# Tuning a nanobody against a MazG-domain protein

The target is NTP pyrophosphohydrolase MazG putative catalytic core domain-containing protein.

Target sequence: MNQIQIGINEIAGARRLAEHCHRQALNAGWWNDPETGEPHELTPERFAQKLCLIHSEVSEAMEGHRKGLMDDKLPHRQMTEVELADAVIRIFDLGGRAGHDIIGAVIEKLAYNAERADHKPENRAAPGGKKY

Starting nanobody, numbered sequentially rather than by an antibody scheme: QVQLVESGGGMVQPGGSLRLSCAASGFDSSKYGLSWVRRAPGKGPEWVSYINASGSLLIYADSVKGRFTISRDNAKNTLYLQMNSLKPEDTALYYCARASFFRPNVNAYWGQGTQVTVSS

All structures and binding effects here are computed, not measured, and may be mistaken.

## The CDR2 strand

The first mutant combines G55->D, L57->F and L58->I. In the starting binder, G55 makes a backbone hydrogen bond to target Q3, and L57 rests against target I4, I107 and A111. L58 pairs its backbone with target I4 and I6 while touching Q5.

These swaps are predicted to destabilize the complex severely. No reliable pose emerges and no single swap can be blamed. The starting design remains the parent sequence, the best so far and the basis for the next mutant.

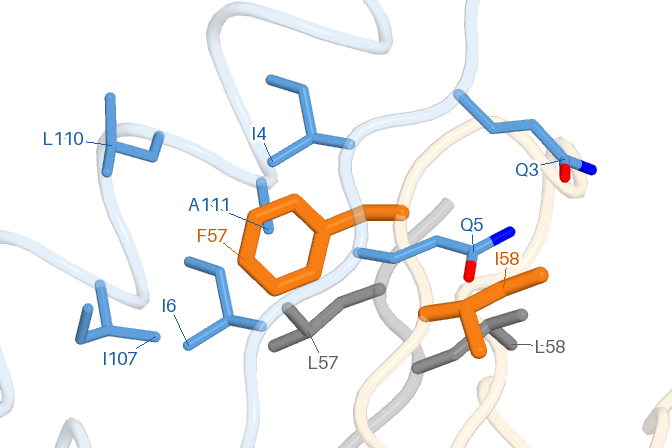
L57->F and L58->I near target I4, Q5, I107 and A111, with old side chains gray, new ones orange and target residues blue. These views use one predicted model apiece and draw its polar contacts as dashes; the text goes by what most predictions agree on, which may be fewer bonds.

Next comes I59->E, at a residue that packs against I8 and I11 on a target helix. The mutant comes out far behind in the prediction. Its pose is uncertain, but burying a carboxylate against two isoleucines would probably cost hydration with no compensating partner.

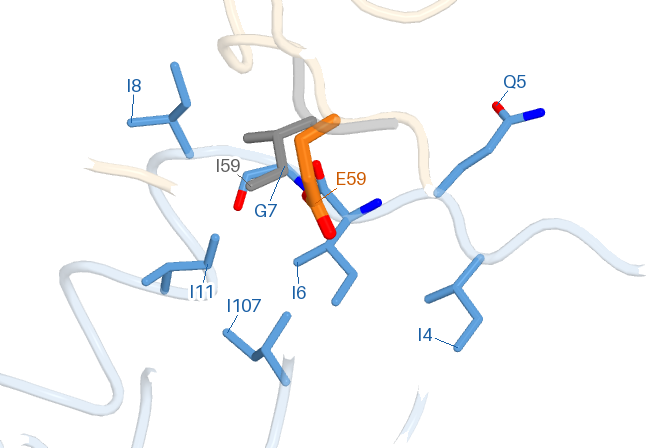
I59->E laid onto the parent's pose, near target I6, I8 and I11.

G55->D is now tried alone, where the glycine backbone bonds to target Q3. The modelled interaction is essentially unchanged, and glycine stays. Aspartate keeps the same bond, which needs no particular side chain. This suggests that the first mutant's trouble lies at binder position 57 or 58.

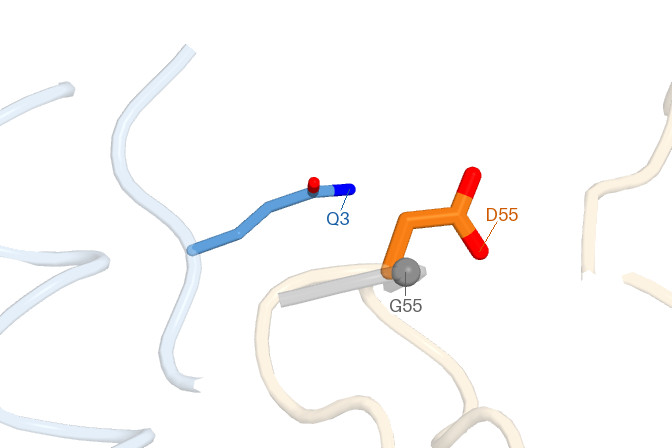
G55->D beside target Q3.

Another mutant joins G55->W, L58->T and I59->V. The old residues contact target Q3, the I4 to I6 strand, and I8 and I11, respectively. It underperforms in silico and is dropped, with no dependable pose to inspect. Smaller side chains at 58 and 59 may lose packing, though the bulky tryptophan could also be responsible.

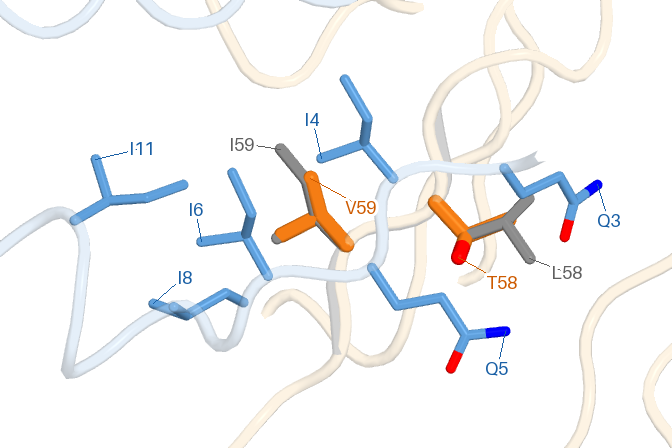
L58->T and I59->V near target Q5, I6, I8 and I11.

## Position 56 and the surrounding loops

S56->H replaces a serine whose only steady contact is a backbone pairing with target I4. The swap is predicted to improve binding and enters the parent sequence.

Histidine keeps that pairing, packs against target M1, N2, A114 and E115, and hydrogen-bonds to target D118. Elsewhere, binder S54 meets target E115, and binder D62 gains bonds to the backbone of target I8 and N9. The ring probably helps by spanning the space between the target's N-terminus and the helix carrying D118.

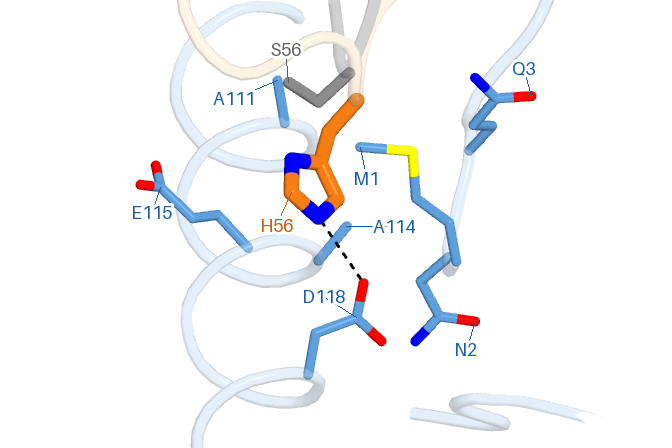
S56->H among target M1, N2, A114, E115 and D118.

The following mutant carries K31->D, H56->S and F101->I. K31, in CDR1, has no lasting target contact, H56 forms the bridge just described, and F101, in CDR3, covers target I8 and I11. The modelled interaction gets weaker, so the parent sequence stands.

Serine hydrogen-bonds to target E115 and the A111 backbone but gives up M1, N2, A114 and D118. Isoleucine reaches only target I8, and binder D62 loses both bonds to the target backbone. Reduced coverage at either 56 or 101 could explain the decline.

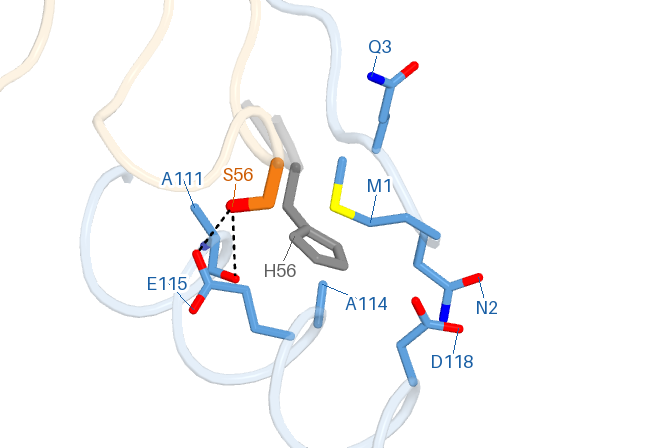
H56->S near target M1, A111, E115 and D118.

N107->D changes a binder CDR3 residue with no steady partner on the target. The prediction comes out about level, and the swap is not kept. Aspartate finds no partner either, which likely explains why its charge matters so little.

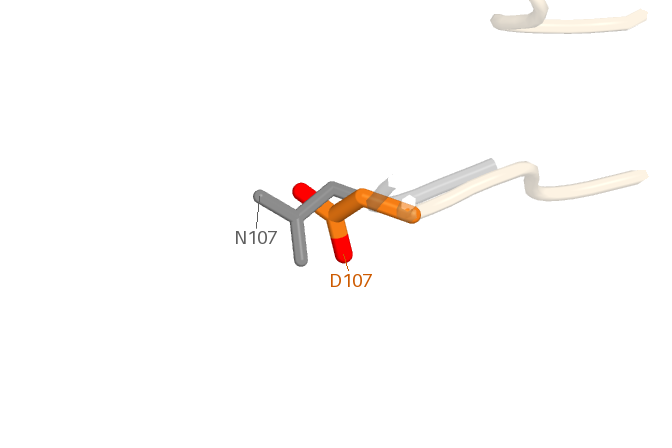
N107->D, with no target residue close enough to draw.

K31->G, H56->S and N107->D are then combined. Of the old residues, only H56 engages the target, at its N-terminus, strand and helix. The set is predicted to impair binding and is discarded.

Binder positions 31 and 107 remain uninvolved, while serine holds target I4 and E115 but misses M1, N2, A114 and D118. Since N107->D alone is neutral, losing histidine is the likeliest cause, although glycine could also loosen CDR1.

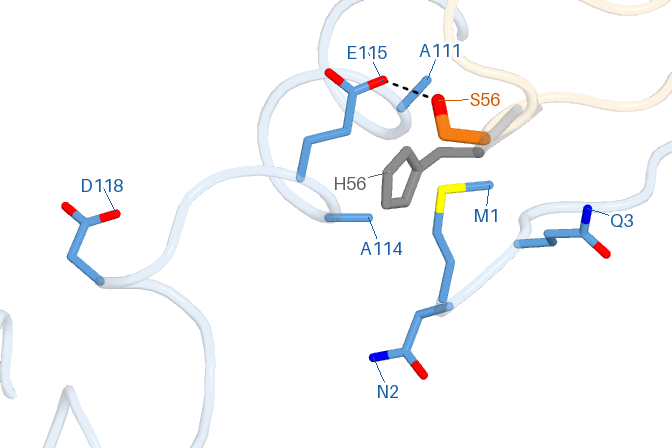
H56->S beside target N2, A114, E115 and D118.

## The CDR3 loop

R103->N removes a positive charge from a residue that makes no persistent target contact. The mutant performs much like the parent sequence in silico, and arginine is retained. Asparagine is equally unengaged, and binder D62 loses its bond to the target N9 backbone without evident cost. Nearby target E108 apparently gains little from the arginine.

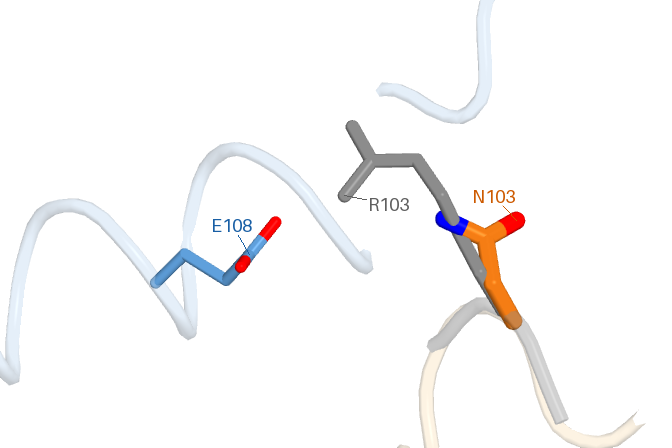
R103->N near target E108.

The next swaps are S100->D, F101->Y and N107->D. F101 lies against target I8 and I11, whereas the other two lack steady contacts. Together they are predicted to stabilize the complex, and all three join the parent sequence.

Tyrosine keeps both packing partners, and binder D107 remains free. Binder D100 sits near the like-charged target E108, and binder D62 loses a hydrogen bond to target N9. These contacts do not explain the gain.

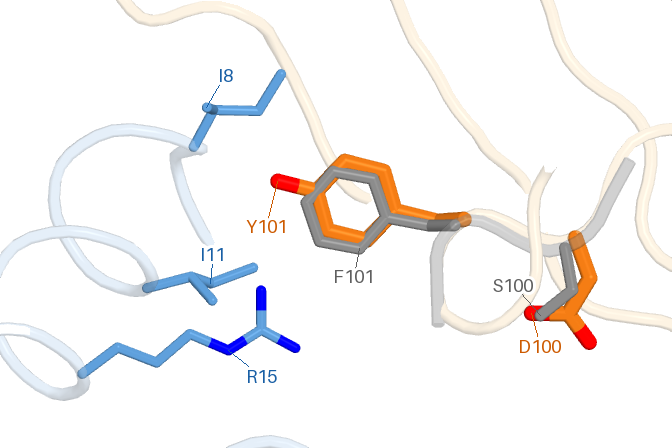
F101->Y and S100->D, with target I8, I11 and R15.

## Between the target's strand and helices

A53->P, H56->Y and A99->L arrive together. Neither alanine holds on to the target, while H56 touches target M1, A114 and E115 and bonds to I4 and D118. This mutant comes out ahead in the prediction and becomes the parent sequence.

Tyrosine preserves those contacts and adds packing against target N2, A111 and D118, while binder L57 lets go of target A111. The larger ring with its polar tip plausibly fills the site better. P53 and L99 make no steady contacts but might shape the loops, so tyrosine cannot take sole credit.

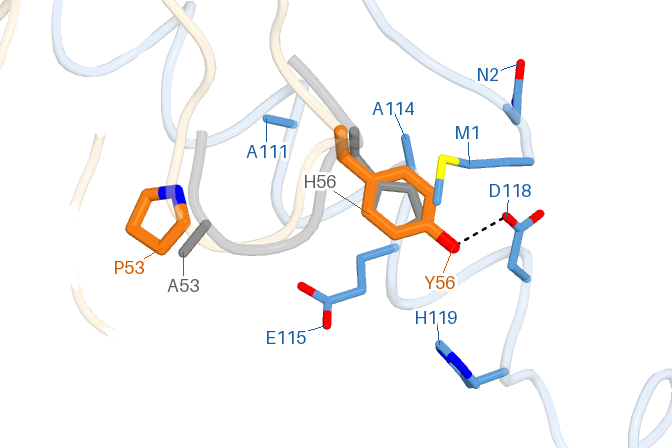
H56->Y and A53->P, with target M1, N2, A111, E115 and D118.

L57->F is now tested alone, replacing a leucine nestled against target I4 and I107. The modelled interaction gets much weaker, and leucine stays.

Phenylalanine actually touches more of the target, adding I6, L110 and A111, and binder N52 and S54 gain hydrogen bonds to target E115. However, binder Y56 loses target A114 and E115, and binder F102 loses target G104. The ring may wedge its neighbours out of place: more contacts need not mean a better fit.

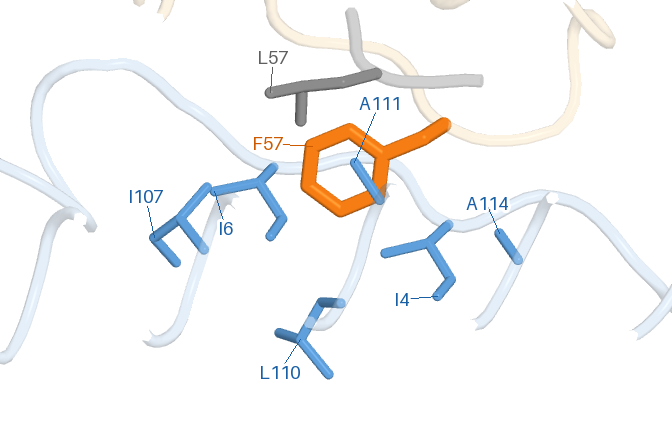
L57->F among target I4, I6, I107, L110 and A111.

Another combination is S54->G, Y56->S and F102->L. S54 only grazes target M1 and E115, Y56 spans the target's N-terminus and helix, and F102 covers target G104, I107 and E108. The mutant underperforms in silico and is set aside.

Glycine still grazes the same residues, but serine keeps only target I4 and E115, and leucine misses target G104. Losing two aromatic surfaces is a likely cause, though their shares cannot be separated.

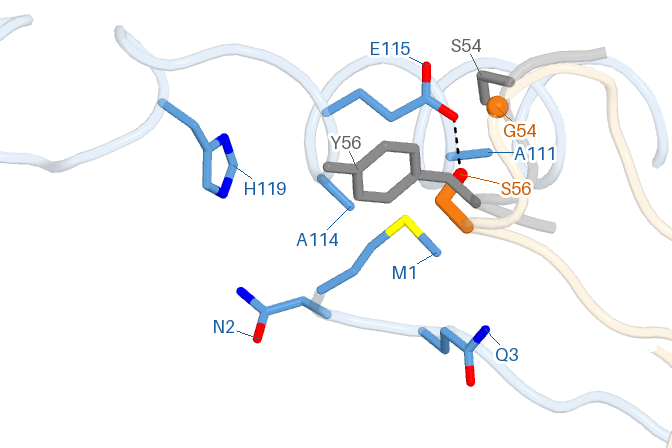
Y56->S and S54->G near target M1, N2, A114 and E115.

S54->V, Y56->L and L58->D alter the lightly engaged serine, the bridging tyrosine, and a leucine that lies over target Q3 and Q5 while pairing with I4 and I6. They are predicted to impair binding greatly and are not kept. The binder cannot be placed with confidence. Leucine at 56 has no hydroxyl to offer target D118, and aspartate, a poor strand former, may disturb the pairing at 58.

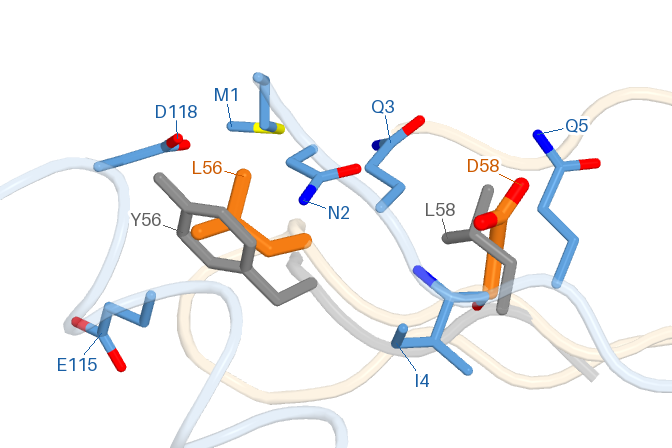
Y56->L and L58->D laid onto the parent's pose, near target Q3, I4, Q5 and D118.

Y56->R, L58->I and Y101->M change the same bridge and strand positions, plus the ring covering target I8 and I11. This mutant falls far behind the parent sequence in the prediction.

Arginine forms a salt bridge with target D118 and bonds to the N2 backbone, but packs only against E115. Isoleucine keeps the strand pairing yet loses target Q3. Methionine leaves target I8 and I11 and merely brushes R15, and binder K65 loses its salt bridge with target E10. One new charge pair probably cannot repay so many losses.

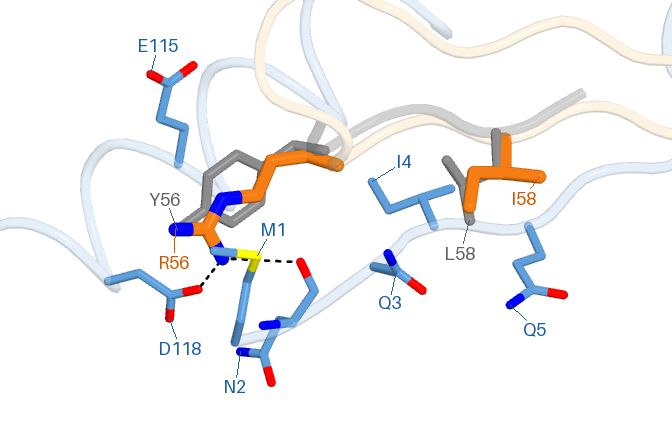
Y56->R and L58->I near target N2, Q3, Q5, E115 and D118.

## The interface as a whole

The best design carries A53->P, S56->Y, A99->L, S100->D, F101->Y and N107->D. It far outperforms the starting nanobody in silico, and its interface is confidently modelled.

Final sequence: QVQLVESGGGMVQPGGSLRLSCAASGFDSSKYGLSWVRRAPGKGPEWVSYINPSGYLLIYADSVKGRFTISRDNAKNTLYLQMNSLKPEDTALYYCARLDYFRPNVDAYWGQGTQVTVSS

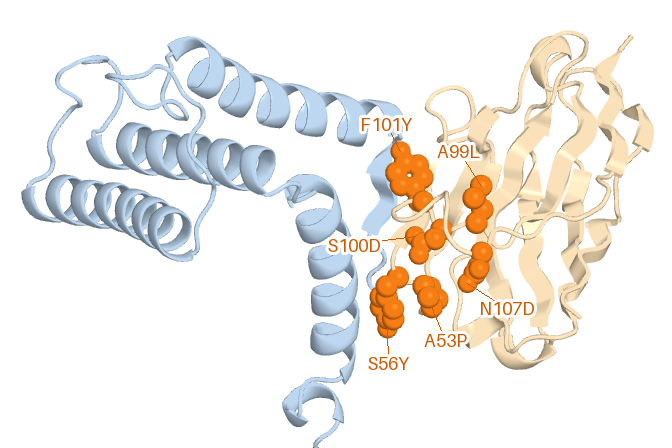
The final complex, with the target pale blue, the binder pale orange and side chains that differ from the start as orange spheres.

The predictions favor a binder whose backbone at 56, 58 and 60 pairs with target I4, I6 and I8, with binder D62 and K65 meeting target N9 and E10. At 56 they favor a hydrogen-bonding ring, histidine or tyrosine, that reaches from target M1 to D118. They also favor aliphatic residues at 57 to 59, as in L57, L58 and I59, and rings at 101 and 102 against the target helices, although the evidence for 58, 101 and 102 comes only from combined swaps.

Single swaps at binder 55, 103 and 107 make little predicted difference. The changes to avoid are phenylalanine at 57, a negative charge at 59 and, less certainly, aspartate at 58 or the loss of a ring at 56, 101 or 102.